Student: How does a binder grip a greasy helical patch bordered by charges and exposed loop backbone? That is the problem this site on an Acidobacteriota bacterium's cyclic pyranopterin monophosphate synthase poses for a 68-residue minibinder.

The target is MSLTHLDEKGKVKMVDVSEKQTTTRTAVSRGSIAFSKQVAESLRKQPNTSKGNIFECARVAGIMAAKRTSELIPMCHPLVISSVKLEFDWLGDSVWAECSVKCEGKTGVEMEALHGTSVALLTLYDMTKALGKESVISDLHLVSKTGGKSGIWHKEKEKSTT

The starting binder is GKIDEFIALIEDSDLDEDVKEVLKDLAEKAKNTDDPEERYSLLKTAVYLFQHYNGTYDPGLFDYLYNQ

The two are predicted to dock like this:
């Protein structure tokens, strides 16, 4: 596998997207935040703070982050994003966050999805840190993407031995 | 009513369209719930996020919307 970010003189170059076709592109990313059992029980019962519901605040923060990704990640192109959706669900004493991004464009939106998930999780951390500093953000990863040259991609599922 | 005024304010703002949809949904749910604790939480969230991202501050907005 060769380095594709170098020209014939070995200098860094930006990827040229002028010849790529505009298509509908999607990406889905996930990550989790783990709490202690005591904190998780408290949050399931009362997910509100003086500033609002932690999940709705994280949802809006994730939407904004996904749409501002090109401002922060230098190799990401500015995109007109059609939609951003965040979902949250409990899994044991952890919350998973899932960010789904859709655009019409020439580049994929996997970084937008990853960034939206990341900031949503950081917002959950921030809004719950008064309950304890032991929470752990983990498992940030791409789940799927569509609309690129290679078609549909999904993270490989573990065989159903579990 | 007052919550309908807030929904119009959200719609007329320069906020991101996906954010507007989240905030309008919160406000609509607050309008339609019979549970005072749920209404409080929904309006508190919507007002806080609206003011934060819109870059405005009206210290009486929440009380105006919550108290009829």
């Amino acid at each position: 596998m060769s380095l594709t970010h170098l020209d014939e003189k070995g200098k860094v170059k930006m990827v040229d997207v002028s010849e790529k076709q505009t298509t509908t592109r999607t990406a889905v990313s996930r990550g989790s935040i783990a709490f202690s059992k005591q904190v998780a029980e408290s949050l399931r019962k009362q997910p509100n703070t003086s500033k609002g519901n932690i999940f709705e605040c994280a949802r809006v923060a994730g939407i904004m982050a996904a749409k501002r990704t090109s401002e922060l990640i230098p190799m990401c192109h500015p995109l007109v994003i059609s939609s951003v959706k965040l979902e949250f669900d409990w899994l044991g004493d952890s919350v998973w966050a899932e960010c789904s991004v859709k655009c019409e464009g020439k580049t994929g939106v996997e970084m937008e999805a990853l960034h939206g998930t990341s900031v949503a999780l950081l917002t959950l951390y921030d809004m719950t840190k008064a309950l304890g500093k032991e929470s752990v953000i983990s498992d940030l990863h791409l789940v799927s993407k569509t609309g690129g040259k290679s078609g549909i991609w999904h993270k490989e599922k573990e065989k159903s031995t579990t | 009513g007052k919550i309908d005024e807030f929904i119009a304010l959200i719609e007329d703002s320069d906020l991101d369209e996906d954010v507007k949809e989240v905030l309008k949904d919160l406000a609509e749910k607050a309008k339609n719930t019979d549970d005072p604790e749920e209404r409080y939480s929904l309006l508190k969230t919507a007002v806080y996020l609206f003011q934060h991202y819109n870059g405005t501050y009206d210290p009486g907005l929440f009380d105006y919307l919550y108290n009829q």

Tutor: Every structure and outcome here is a computed prediction, not a measurement. The binder's second and third helices cover the target's V60, I63 and M64, with polar contacts on either side. Each mutant is compared with the parent, the best design so far.

Student: Does D16N leave the binder's affinity intact?

Tutor: No, predicted affinity drops. In a binder loop, D16 forms a salt bridge with target K67. Asparagine still touches that lysine but is neutral, so the likely cost is a charge pair lost with nothing in exchange.

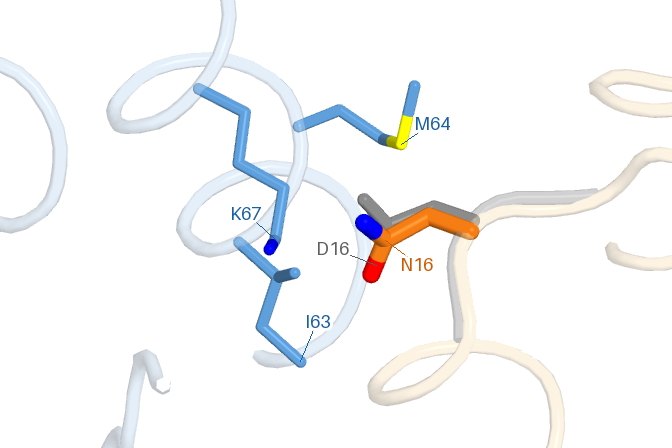
D16N near target I63, M64 and K67, with the old side chain gray, the new one orange and target residues blue. Each close-up shows one of several predicted models, with close polar atoms joined by dashes; the description keeps to bonds found in a majority of the models.

Student: Does D18P cost us any binding?

Tutor: Yes, modelled binding weakens. On the binder's second helix, D18 pairs with target K67 and hydrogen-bonds to the backbone of target V84. Proline does neither, and binder D16 loses its salt bridge too.

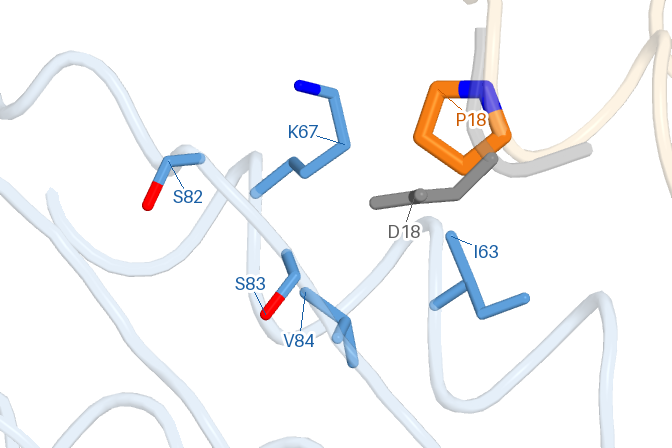
D18P with target I63, K67, S82, S83 and V84.

Student: True or false: Y53V binds less tightly than the parent.

Tutor: False; predicted binding is roughly equal, and the parent stays. From the third helix, tyrosine rests against target V60 and M64, while valine reaches only M64. Binder V19 also leaves M64, and binder S41 loses a hydrogen bond, yet a smaller hydrophobic group seems sufficient.

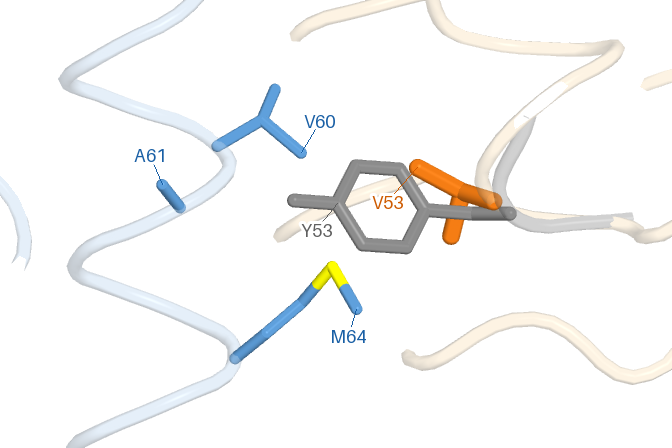
Y53V with target V60, A61 and M64.

Student: Is D18W predicted to strengthen or weaken binding?

Tutor: To weaken it. Tryptophan lies against target I63, M64 and K67 but gives up aspartate's salt bridge and hydrogen bond. The binder shifts, separating its D16 from target K67 and its V19 from target V60. Extra bulk apparently cannot replace those polar bonds.

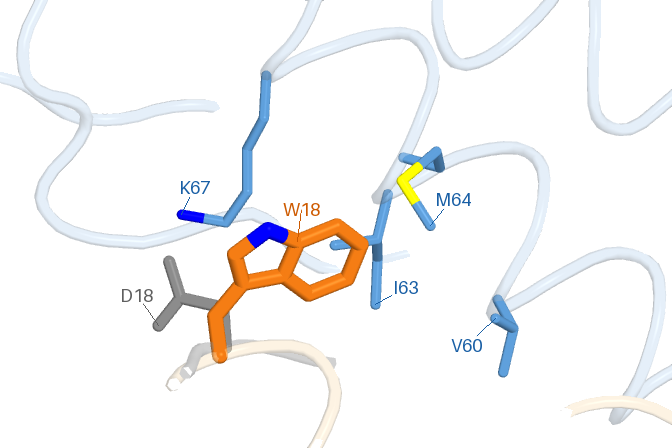
D18W with target V60, I63, M64 and K67, the old binder overlaid on the new pose.

Student: Does affinity survive S41N?

Tutor: Predicted affinity actually increases, making this the new parent. On the third helix, serine's hydrogen bond to the target's loop residue N48 gives way to asparagine nestling against it. The longer side chain may fit better, although binder D18 loses some close contact with target K67.

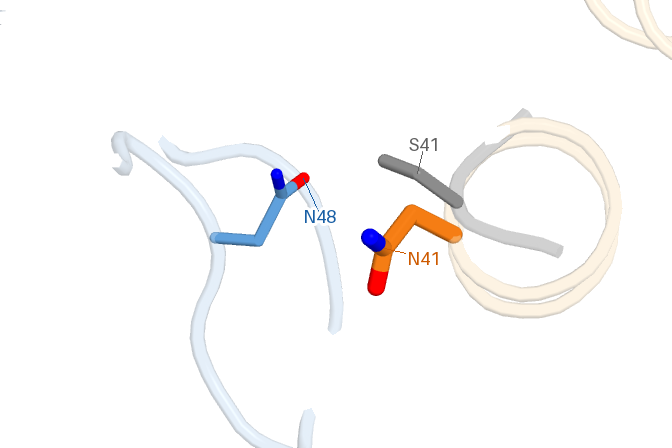
S41N with target N48.

Student: Does L49N cost us anything?

Tutor: No, computed binding holds, though the mutation is not kept. Leucine on the third helix touches target C57 and V60, and asparagine retains only V60. New contacts from binder D18 to target K67 and binder K44 to target S50 may compensate.

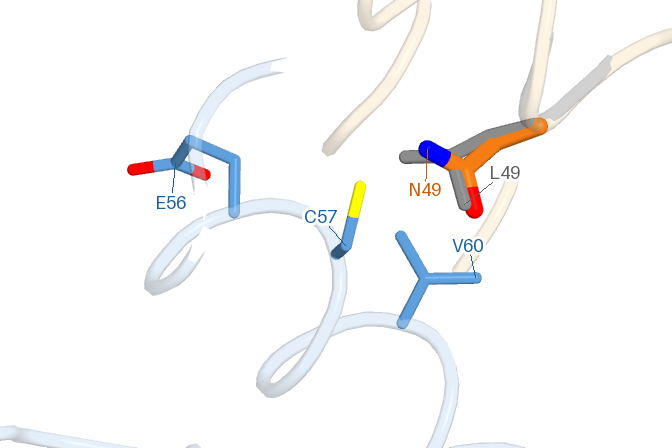
L49N with target E56, C57 and V60.

Student: True or false: D16P loosens binding.

Tutor: False; it is predicted to bind more tightly, and joins S41N in the parent. Proline gives up the salt bridge but touches target M64 as well as K67, while binder D18 settles back against K67. Added packing, perhaps with a stiffer loop, seems to outweigh the lost charge.

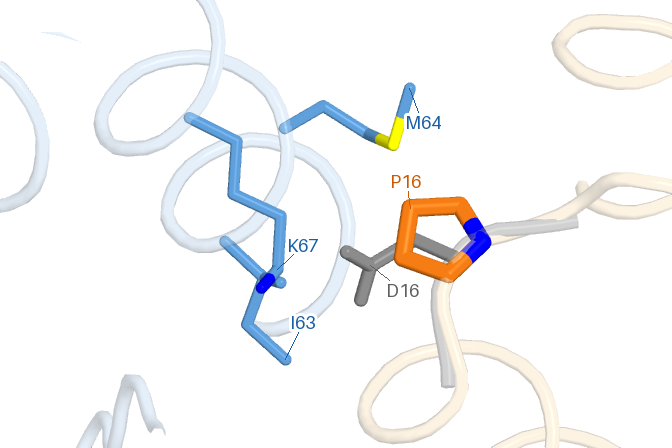
D16P with target I63, M64 and K67.

Student: Should we expect P16I to strengthen or weaken binding?

Tutor: The prediction is weaker binding. Isoleucine touches the same target residues, M64 and K67. Binder T45 gains contact with target G52, but binder D18 sits less snugly against K67. That suggests proline's ring offers something beyond hydrophobicity.

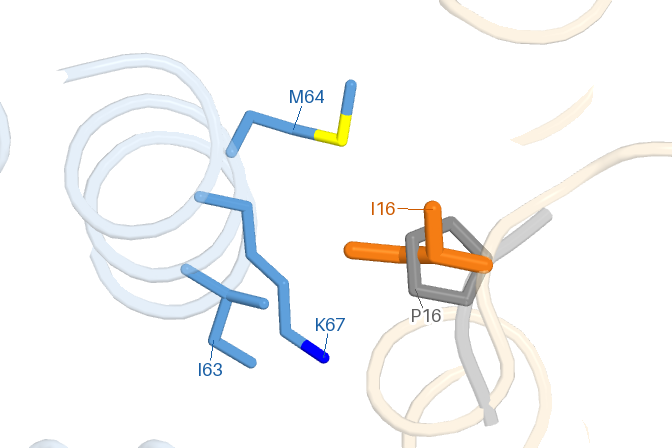
P16I with target I63, M64 and K67.

Student: Does D18Y leave affinity intact?

Tutor: No, predicted affinity falls sharply. Tyrosine meets target M64, K67 and R68 without either of aspartate's polar bonds. The binder moves, gaining contacts with target I63 and E56 but pulling its P16 off M64 and K67 and its V19 off V60. Aspartate probably helps hold the binder in register.

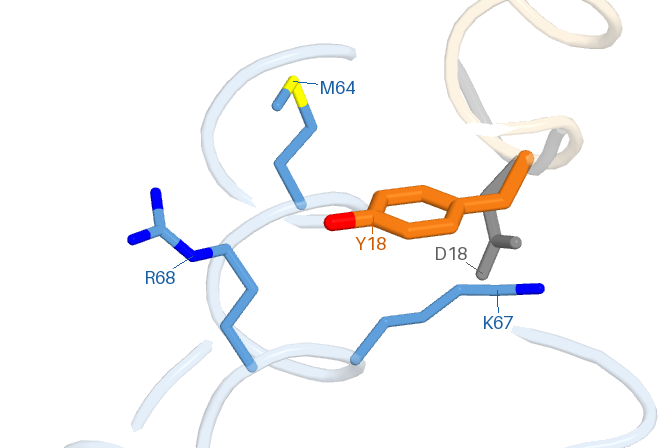
D18Y with target M64, K67 and R68, the old binder overlaid on the new pose.

Student: Is there a price for Y48N on the binder?

Tutor: No, it gains predicted binding and is carried forward. Tyrosine on the third helix leans on target K51, whereas asparagine hydrogen-bonds to that residue's backbone, and binder K44 now lies against K51. A small amide plausibly suits this loop's exposed backbone better than a ring.

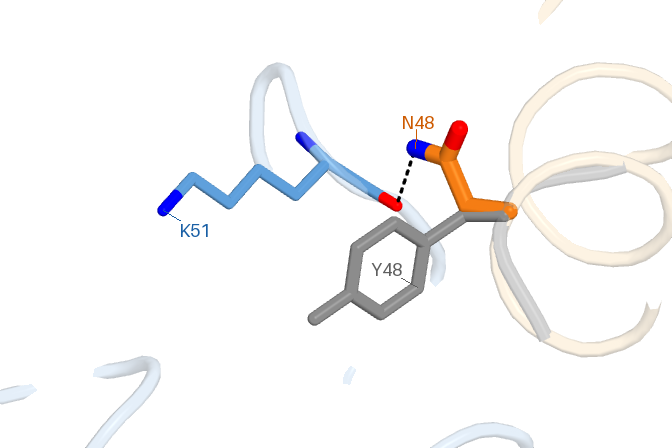
Y48N with target K51.

Student: True or false: H52K binds less tightly than the parent.

Tutor: False; modelled binding is about equal, so the parent stands. Neither side chain at this third-helix position makes lasting contact with the target.

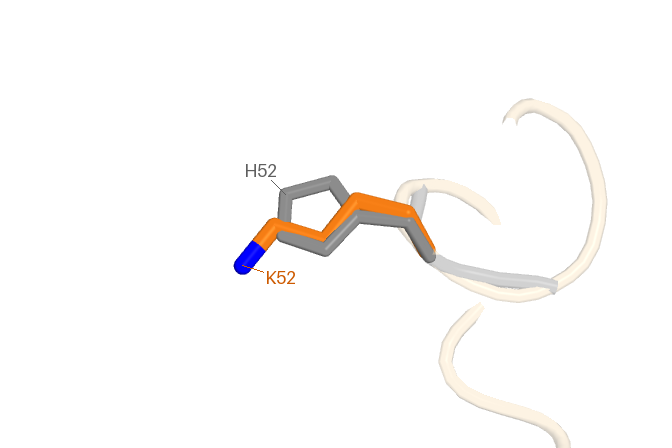
H52K, with no target residue close enough to draw.

Student: Is T45N predicted to strengthen or weaken binding?

Tutor: To weaken it greatly. Threonine on the third helix hydrogen-bonds to the backbone of target N53, while asparagine merely touches target G52. Binder N41, K44 and N48 all lose their hold on that loop too, so threonine's fit appears to support its neighbours.

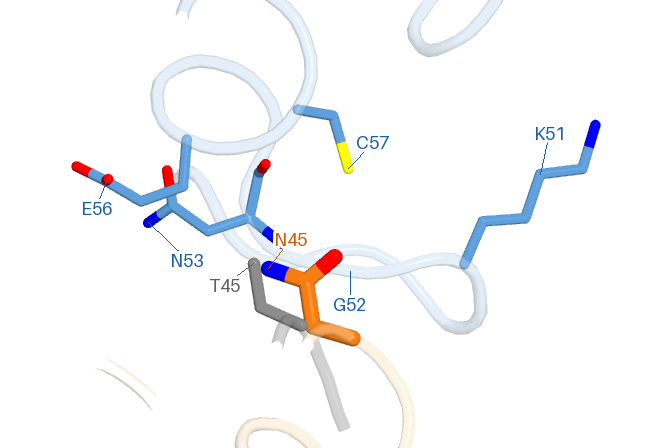
T45N with target K51, G52, N53, E56 and C57.

Student: Is affinity preserved with K44E?

Tutor: No, computed affinity drops. The binder's lysine lies against target K51, but glutamate only grazes the loop from T49 to G52. An opposite charge looks attractive beside K51, yet no salt bridge forms, and lysine's long hydrocarbon stem may matter more.

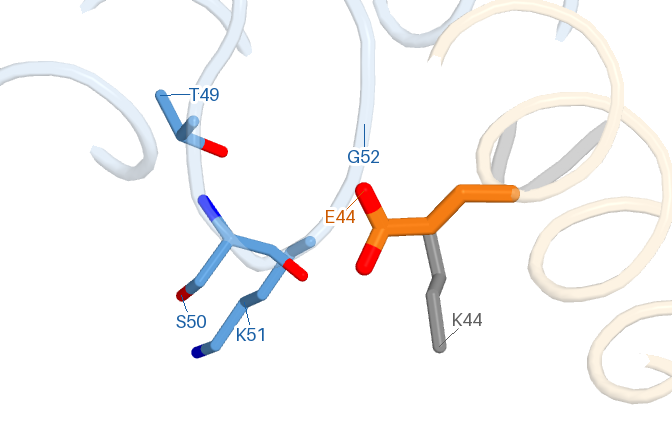
K44E with target T49, S50, K51 and G52.

Student: Does E37K cost any binding?

Tutor: No, predicted binding holds, and the parent is unchanged. Neither residue at this third-helix position engages the target steadily, which probably explains why reversing the charge matters little.

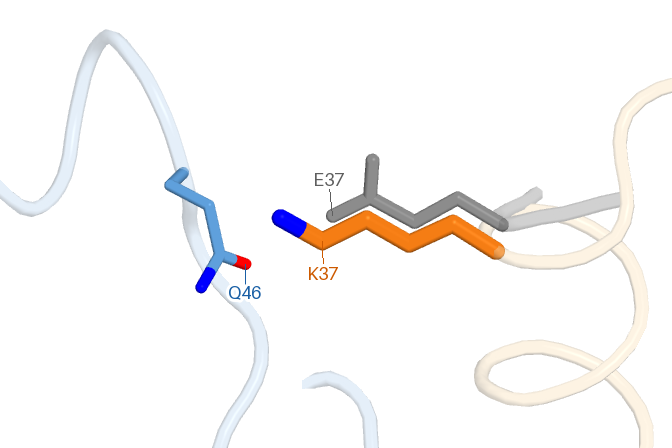
E37K with target Q46.

Student: True or false: Y53E binds less tightly.

Tutor: True, according to the prediction. Glutamate touches target V60 and M64 just as tyrosine does, so contacts alone don't explain it. Since valine is tolerated, the likely penalty is placing a charge against nonpolar surface.

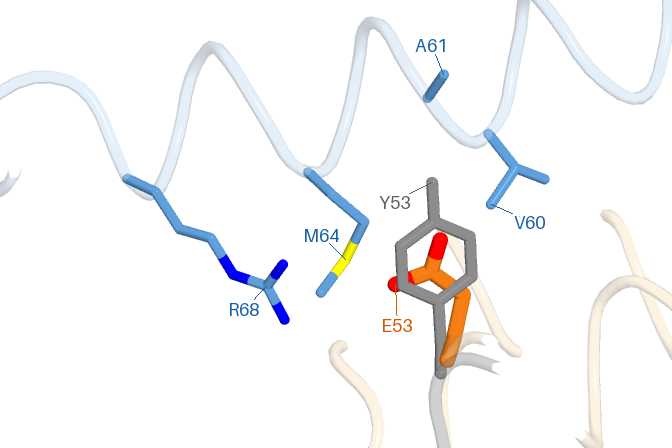
Y53E with target V60, A61, M64 and R68.

Student: Does L49E strengthen or weaken binding?

Tutor: It is predicted to weaken it. Glutamate keeps leucine's contact with target C57 but loses V60, and binder K44 leaves target K51. Neutral asparagine is tolerated in an earlier parent, so the trouble may be a partly buried negative charge near target E56.

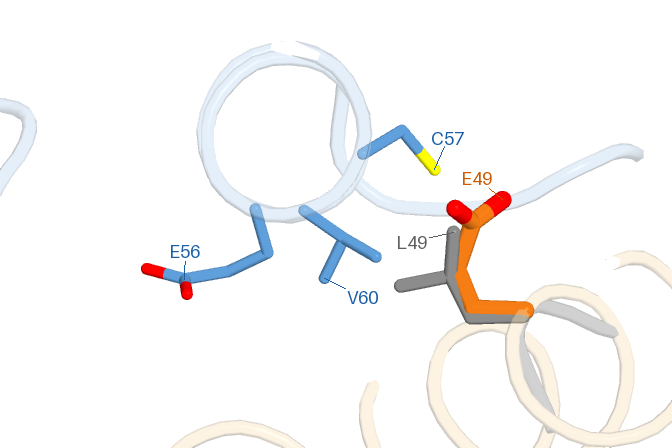
L49E with target E56, C57 and V60.

Student: Which design comes out best overall?

Tutor: D16P+S41N+Y48N, with far better predicted binding than the start and a confidently modelled interface.

Its sequence is GKIDEFIALIEDSDLPEDVKEVLKDLAEKAKNTDDPEERYNLLKTAVNLFQHYNGTYDPGLFDYLYNQ

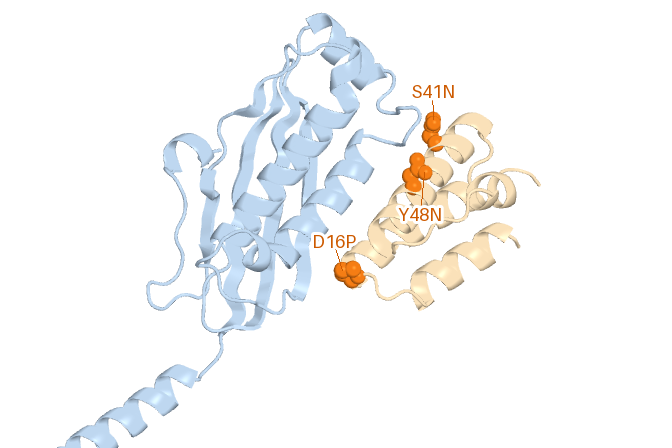
The final complex, with the target pale blue, the binder pale orange and the side chains of D16P+S41N+Y48N as orange spheres.

Student: So what does this target want from a binder?

Tutor: The predictions favor a nonpolar centre between polar anchors. Binder V19, V22, L49 and Y53 cover the patch around target V60, I63 and M64. On one side, they favor aspartate at binder position 18, holding target K67 and the V84 backbone, with proline at 16. On the other, they favor threonine at 45, bonded to the target's N53 backbone, with asparagines at 41 and 48 and lysine at 44 along the same target loop.

Binder positions 37 and 52 tolerate lysine, 49 asparagine and 53 valine. The predictions argue against glutamate at 44, 49 or 53, asparagine or isoleucine at 16, and above all disturbing the anchors, whether with proline or aromatic rings at 18 or asparagine at 45.